Researcher: The binder covers a largely helical patch of archaeal large ribosomal subunit protein uL18, where tyrosines and isoleucines lie among lysines and arginines.

The target sequence is: MQFNRKIHGRTDYRKRLSLVKSRLPRLVVRKSLKNTLAQIIEFHENGDKIILSASTKELEKKYGLKASKKNIPSAYLLGILVGKKALAKGIKKVILDIGLYRNIKGSRLYAVLKGSIDAGLDIPHSKEVLPSQDRLEGKHILDYYQKAKKEYNIPDLGKHINEIKAKIIK

The starting minibinder, 69 residues long, is: MSEYEPVDDYELDEFAEVVADLLEDEERYFEQMDEAIDEYAERYGLEDPEGYKAKQRAAIKRLLEEYRQ

This is the structural model for those sequences.
């Protein structure tokens, strides 16, 4: 509903013009079939320029993520990764581009936001949008598996997420 | 390719995320689901959007019911 065309369509051209005038890079989150992609993009008159990107596939292959790439903990780690890459390139402040919300569910978008903030990137936001720490650590996932009477393939998901986070930050 | 996938095709972790969202705010979840299906229908031409919503709602309510047992 409420991330509908009206939210960014009602003042869409004025909001987009404001983003361009700010000259701040935008954090954009995209969904593919099996992965989530986070990009830092600069607006240019000849077309947007992708400055850097990070993906959940990268989390799997480079950082050893063994958990699902389709949950909030993986989106959180993705946020940390893209935030670290941005800081390494000297980018300290970005704007979250909500206009790409329709490419990914809102909760995963805000998990990426939280990860990027935790990595040290300055991103204006409302505090209410951030996922709880329990969701970021995947406690709801373990609760679901337990009630479904299914075995989770990682003995301690929260520990695993924290280990990957430490590898990214290092 | 579709930006919205039917719940029946979700991985187990995705079901866990759906359940967590429903427990937080069931009304908001269904509002967002309806919006996503409407956007899909507008972009790709879904023949019976209201029927599709009804099927997804039923599947999601079964998921929540099974979880609460």
């Amino acid at each position: 509903m409420q991330f509908n065309r009206k939210i960014h369509g009602r003042t869409d051209y004025r909001k987009r013009l404001s983003l361009v005038k700010s000259r701040l890079p935008r954090l954009v989150v995209r969904k593919s079939l099996k992965n989530t992609l986070a990009q830092i993009i600069e607006f240019h008159e000849n077309g947007d320029k992708i400055i850097l990107s990070a993906s959940t596939k990268e989390l799997e292959k480079k950082y050893g993520l063994k958990a699902s790439k389709k949950n909030i903990p993986s989106a959180y780690l993705l946020g940390i990764l893209v935030g670290k890459k941005a800081l390494a390139k000297g980018i300290k402040k970005v704007i979250l581009d909500i206009g790409l919300y329709r490419n990914i569910k809102g909760s995963r978008l805000y998990a990426v936001l939280k990860g990027s903030i935790d990595a040290g990137l300055d991103i204006p936001h409302s505090k209410e949008v951030l996922p709880s720490q329990d969701r970021l650590e995947g406690k709801h996932i373990l609760d679901y598996y337990q009630k479904a009477k299914k075995e989770y393939n990682i003995p301690d998901l929260g520990k695993h997420i924290n280990e990957i986070k430490a590898k990214i930050i290092k | 390719m579709s930006e919205y996938e039917p719940v029946d095709d979700y991985e187990l972790d995705e079901f866990a995320e759906v359940v967590a969202d429903l427990l937080e705010d069931e009304e908001r979840y269904f509002e967002q689901m309806d919006e996503a299906i409407d956007e899909y229908a507008e972009r790709y031409g879904l023949e019976d959007p209201e029927g599709y919503k009804a099927k997804q709602r039923a599947a999601i309510k079964r998921l929540l019911e099974e979880y609460r047992q």

How do they meet?

Modeller: Mostly through the binder's helix 1, with some contact from helix 3. All structures and outcomes here are computed predictions, untested by experiment. Each candidate makes replacements in the baseline, meaning the best binder so far.

Researcher: A16H replaces a helix 1 alanine that rests against the target's I141 and Y144. Is this candidate predicted to be a poorer binder than the baseline?

Modeller: Yes, far poorer. No reliable bound arrangement emerges. Alanine offers only a methyl group, and a histidine ring probably needs more room than those bulky neighbours leave.

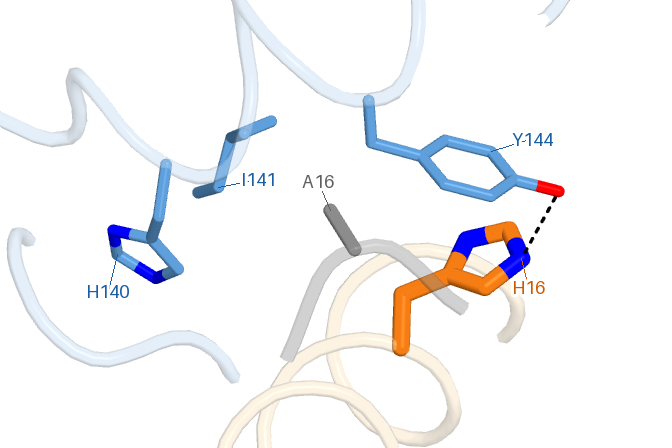
A16H is shown with the old side chain gray, the new one orange, and target residues H140, I141 and Y144 blue. Only one of the repeated predictions is pictured each time, with dashes for its possible hydrogen bonds; the text counts only contacts that most of the models share.

Researcher: In A20D/E35L, the helix 1 alanine touches the target's R135 and H140, while the helix 2 glutamate has no lasting contact. Does the pair improve predicted binding?

Modeller: No, it makes it much worse, and the binder's placement becomes uncertain. Aspartate might seem suited to a nearby arginine, but a close-fitting site could crowd it or strip away its water.

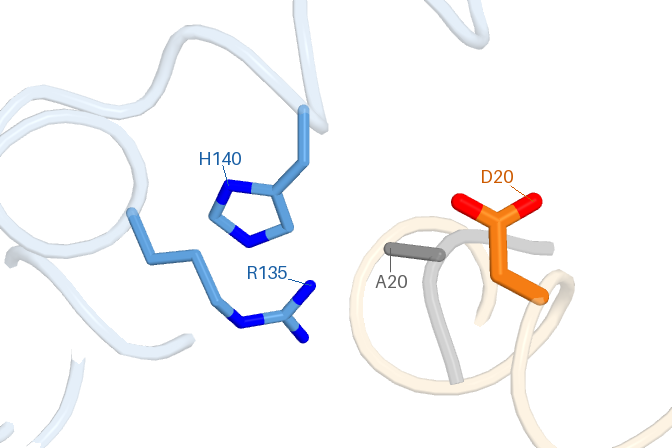
A20D is shown beside target residues R135 and H140.

Researcher: D13F/E17S changes two helix 1 acids. The aspartate hydrogen-bonds to the target's N71 and Y145. The glutamate hydrogen-bonds to the target's H140 and I72 backbone and forms a salt bridge with its R135. Is predicted affinity gained or lost?

Modeller: A great deal is lost, with no dependable complex. Phenylalanine cannot supply those hydrogen bonds, and serine is short and uncharged, so either could be responsible.

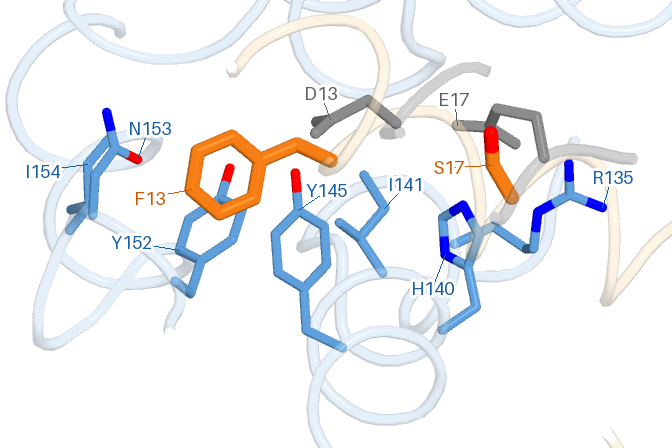
D13F/E17S is overlaid on the baseline pose near target residues R135, H140 and Y145.

Researcher: L12I/D13L changes the same aspartate and the helix 1 leucine lying against the target's Y144, Y145 and K150. Is this expected to bind more poorly?

Modeller: Yes, far more poorly, and its contacts cannot be trusted. Leucine resembles aspartate in shape but lacks its hydrogen-bonding oxygens. That is a plausible cause, though the isoleucine may contribute.

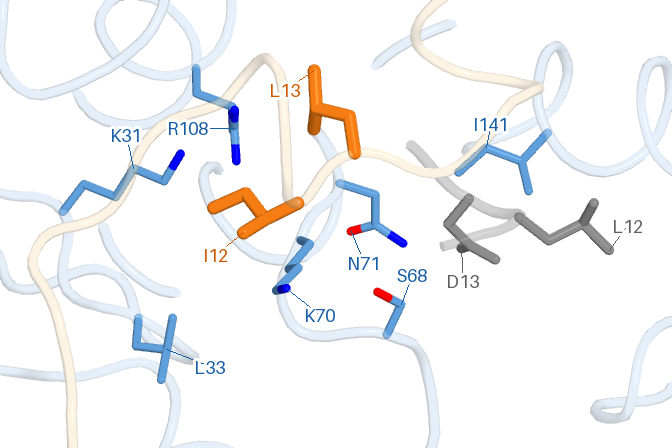
L12I/D13L is overlaid on the baseline pose near target residues S68, K70 and N71.

Researcher: Does A20D alone, at the contact with the target's R135 and H140, improve modelled binding?

Modeller: No, binding is much worse, again without a settled position. This replacement is therefore damaging even without E35L, which supports the idea of a site suited to a small, uncharged group.

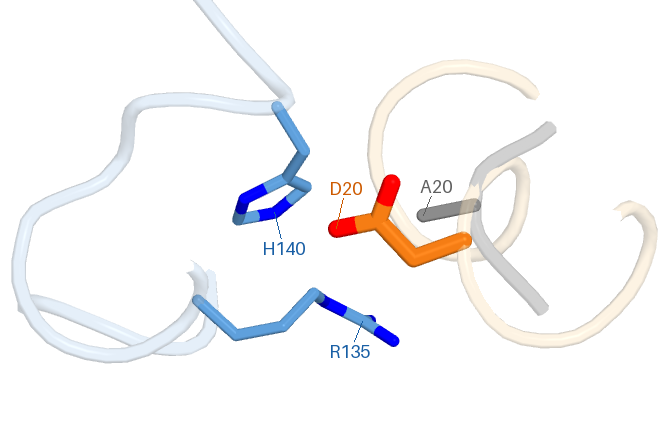
A20D is overlaid on the baseline pose beside target residues R135 and H140.

Researcher: V19P replaces a helix 1 valine that leans on the target's Y144. Does it gain or lose computed affinity?

Modeller: It loses heavily, and no clear binding mode remains. Proline lacks the backbone hydrogen needed within a helix, so it probably distorts the main binding segment.

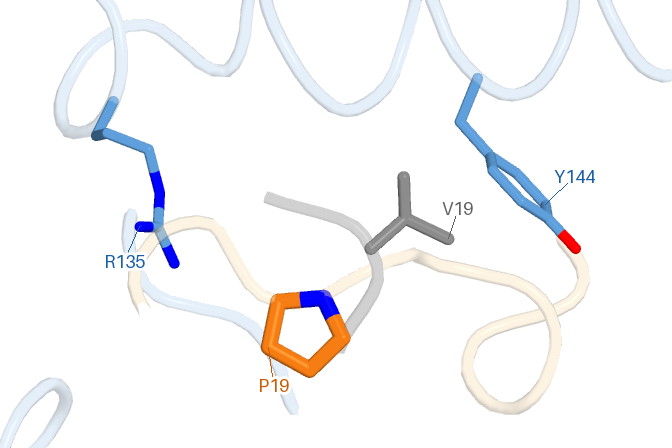
V19P is overlaid on the baseline pose near target residues R135 and Y144.

Researcher: E17K/E31Y changes the glutamate paired with the target's R135, plus a helix 2 residue without a stable contact. Is a poorer binder predicted?

Modeller: Yes, a far poorer one that cannot be placed reliably. Lysine would bring positive charge toward the arginine and cannot accept hydrogen bonds. That seems the likelier cause, although E31Y is not separated from it.

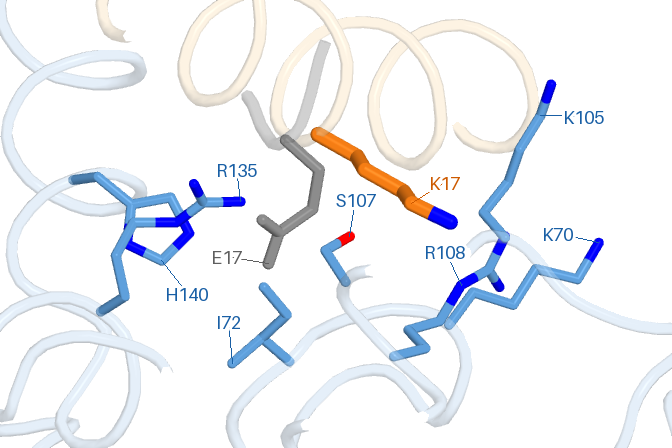
E17K is overlaid on the baseline pose near target residues I72, R135 and H140.

Researcher: In E5D/L12R, the loop glutamate only grazes the target's K31, while the leucine meets its Y144, Y145 and K150. Does this improve predicted binding?

Modeller: No, it worsens it greatly, leaving the interface unresolved. Arginine may be unwelcome beside the target's lysine, but the loop replacement could also matter.

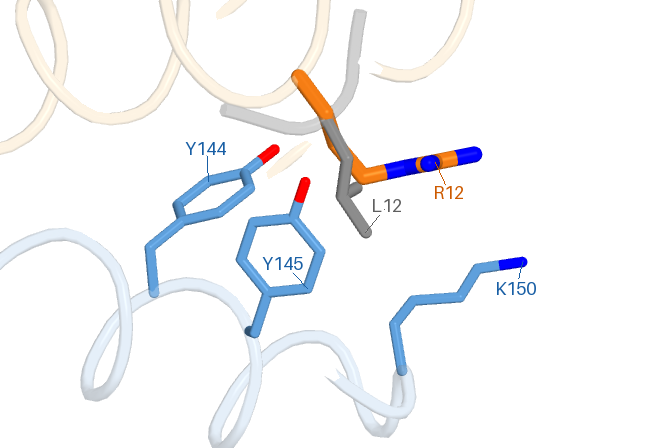
L12R is shown with target residues Y144, Y145 and K150.

Researcher: E17W/Y67E replaces the glutamate bonded to the target's I72, R135 and H140, and a helix 3 tyrosine touching its Y144 and K147. Does expected affinity rise or fall?

Modeller: It falls sharply, with no convincing complex. Tryptophan puts bulk where a charged group fitted, and glutamate removes an aromatic contact. Both could hurt.

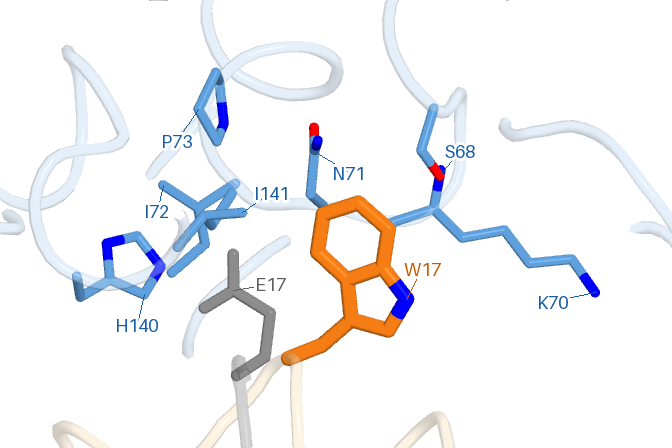
E17W is overlaid on the baseline pose near target residues N71, I72 and H140.

Researcher: D13M/F15V changes the aspartate bonded to the target's N71 and Y145, and a helix 1 phenylalanine against its Y144. Is this modelled as a poorer binder?

Modeller: Yes, much poorer, and its orientation is uncertain. Methionine cannot reproduce the aspartate's hydrogen bonds, while valine is less comfortable in helices, so the blame may be shared.

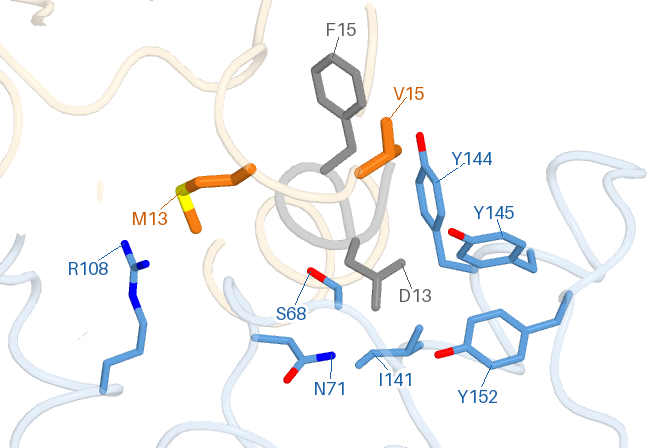
D13M/F15V is overlaid on the baseline pose near target residues N71, Y144 and Y145.

Researcher: E14A/A36L alters a helix 1 glutamate touching the target's K70 and a helix 2 alanine with no regular partner on the target. Does computed binding improve?

Modeller: No, it gets worse, though less severely than in the earlier candidates. No trustworthy contacts emerge. Removing an acid beside lysine may weaken attraction, or the larger leucine may interfere.

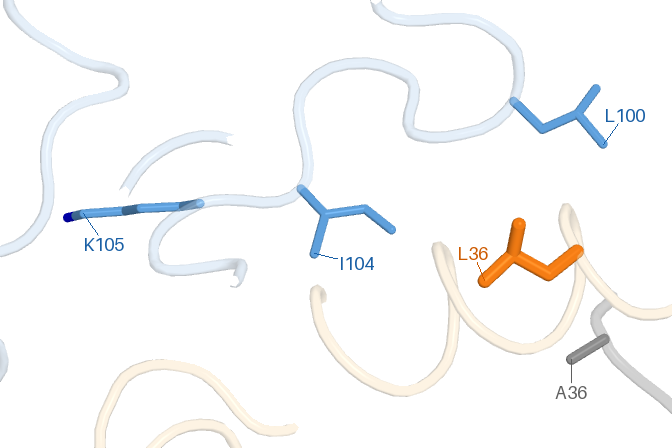
A36L is shown with target residues L100, I104 and K105.

Researcher: L12I/A20G changes the leucine against the target's Y144, Y145 and K150, and the alanine against its R135 and H140. Is affinity predicted to be gained or lost?

Modeller: Lost, by a wide margin, with no well-defined placement. Glycine removes a contacting methyl group and tends to loosen helices, while isoleucine branches close to the backbone. Either might unsettle helix 1.

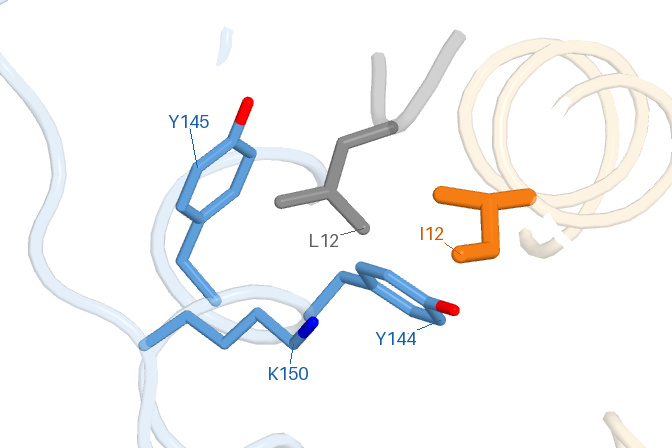
L12I is overlaid on the baseline pose beside target residues Y144, Y145 and K150.

Researcher: E17L/E31P replaces the glutamate that bridges to the target's R135 and a helix 2 glutamate lacking steady contact. Should we expect a poorer binder?

Modeller: Yes, a far poorer one, without a credible bound structure. Leucine gives up the polar bonds, and proline may disrupt helix 2. The starting design remains the baseline.

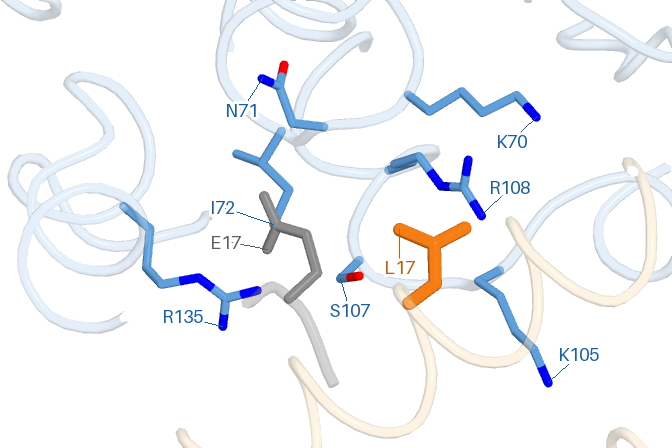
E17L is overlaid on the baseline pose near target residues N71, I72 and R135.

Researcher: L63V shortens a helix 3 leucine that touches the target's Y144. Does it improve predicted binding?

Modeller: Yes, and it becomes the baseline. The valine has no persistent target contact, but the binder shifts and its D13 gains a hydrogen bond to the target's Y152. The smaller side chain may let the binder settle better, though the contacts alone do not establish why.

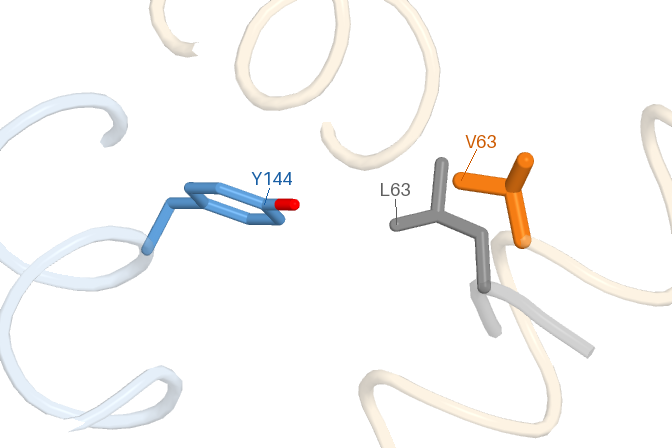
L63V is shown beside target residue Y144.

Researcher: L12P replaces the leucine at the start of helix 1, now touching the target's Y145 and K150. Is it predicted to bind more poorly than this baseline?

Modeller: No, about equally, so it is not kept. Proline touches only the target's Y145, and the bond from binder D13 to target Y152 disappears, suggesting that bond matters little. Proline is often tolerated in a helix's first turn, where its missing backbone hydrogen is not needed.

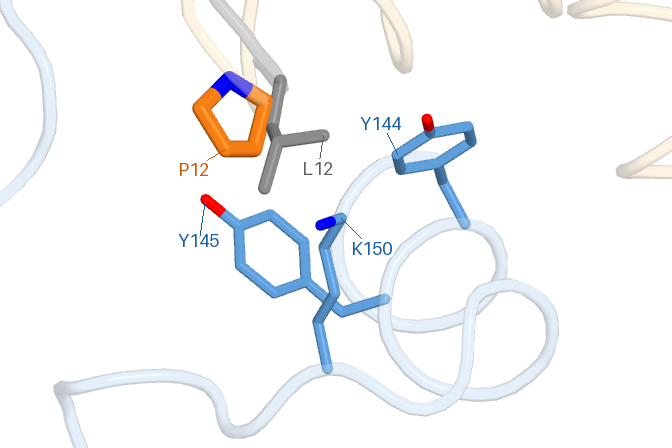
L12P is shown with target residues Y144, Y145 and K150.

Researcher: F15K/E42Q replaces the phenylalanine on the target's Y144 and a helix 2 glutamate with no sustained contact. Does it gain or lose modelled affinity?

Modeller: It gains, and both replacements are carried forward. Lysine still lies against target Y144, probably using its hydrocarbon stem, while glutamine makes no steady contact. Binder L12 regains target Y144, and binder Y67 adds hydrogen bonds to target D143 and K147. These may outweigh the hydrogen bonds lost from binder D13 and D21 to target Y152 and S107, respectively. Neither replacement can be credited alone.

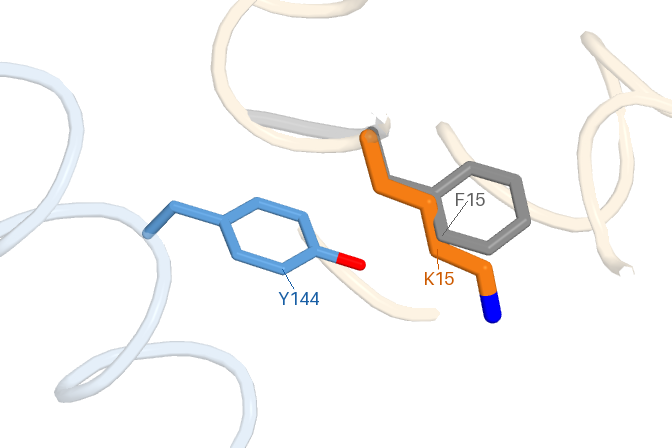
F15K is shown beside target residue Y144.

Researcher: In E11Q/Y29L, the loop glutamate hydrogen-bonds to the target's S68 and forms a salt bridge with its K70. The helix 2 tyrosine just brushes target K105. Is this a poorer binder in the predictions?

Modeller: Yes, a poorer one. Glutamine only skims target S68 and K70, and binder L12 loses target Y144. The new leucine meets target I104, and binder E14, D21 and V63 pick up contacts, but apparently these cannot offset the losses.

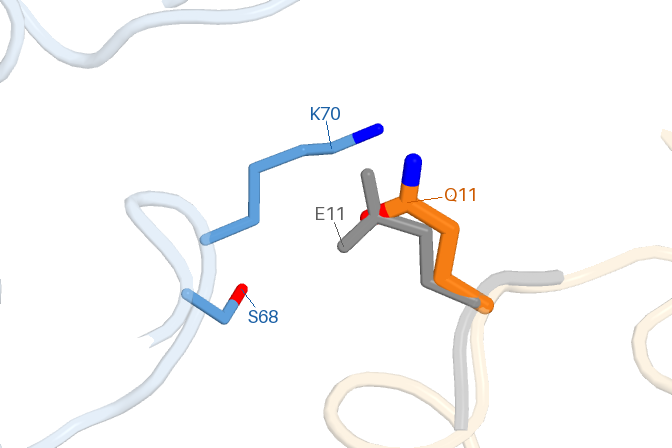
E11Q is shown with target residues S68 and K70.

Researcher: D13A/Y29K changes that same tyrosine and the aspartate bonded to the target's N71 and Y145. Does it improve expected binding?

Modeller: No, it makes it far worse, with no reliable fit. Alanine cannot keep those hydrogen bonds, and lysine may be repelled by the target's K105.

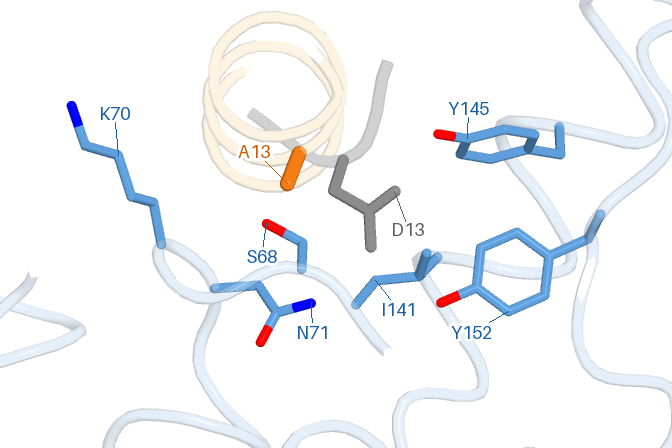
D13A is shown with target residues S68, N71 and Y145.

Researcher: L12P/K61E replaces the leucine now touching the target's Y144, Y145 and K150, and a helix 3 lysine without a lasting contact. Is computed affinity gained or lost?

Modeller: It is gained, and both are kept. Proline rests on target Y145 and K150. The new glutamate has no stable target contact, but binder E66 now touches target A148 and forms a salt bridge with target K150. Added negative charge may suit this basic surface. L12P alone is roughly neutral, which points toward K61E, but that comparison uses a different baseline.

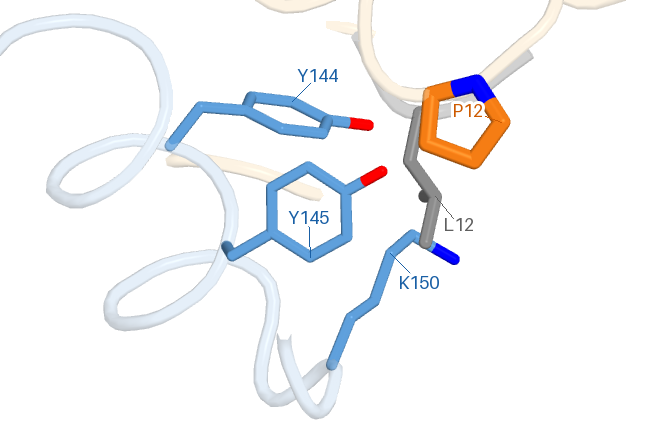
L12P is shown beside target residues Y144, Y145 and K150.

Researcher: Which design is best overall?

Modeller: The one carrying L12P/F15K/E42Q/K61E/L63V. It is predicted to bind far better than the start, with a confidently modelled interface.

Its sequence is: MSEYEPVDDYEPDEKAEVVADLLEDEERYFEQMDEAIDEYAQRYGLEDPEGYKAKQRAAIERVLEEYRQ

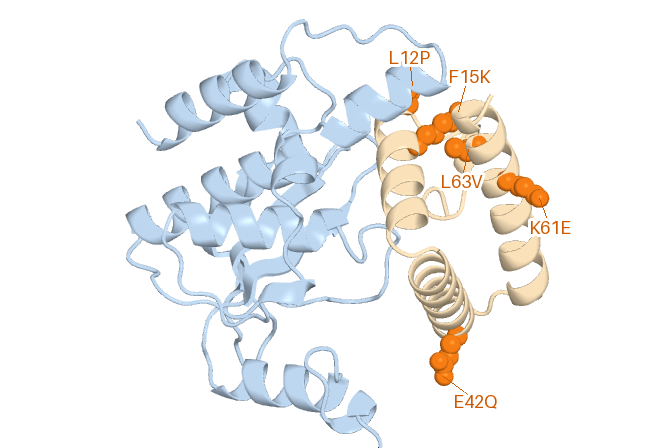
The whole final complex shows the target in pale blue, the binder in pale orange, and side chains differing from the start as orange spheres.

Researcher: What does this target want from a binder?

Modeller: The predictions favor an intact, acidic helix 1. Binder D13 hydrogen-bonds to target N71 and Y145, while binder E17 engages target R135, H140 and the I72 backbone. Every candidate replacing either fares far worse, although each also carries another replacement. Around them, binder E11, E14, D21, E24 and E66 pair with the target's lysines and arginines.

They also favor small alanines at binder positions 16 and 20, with binder V19 and Y67 against the target's Y144. There is more freedom elsewhere in the binder: position 12 accepts proline, 15 accepts lysine, and 63 does better with valine than leucine. They argue against bulk at 16, an acid at 20, proline in the middle of helix 1, and removing the acids that face the target.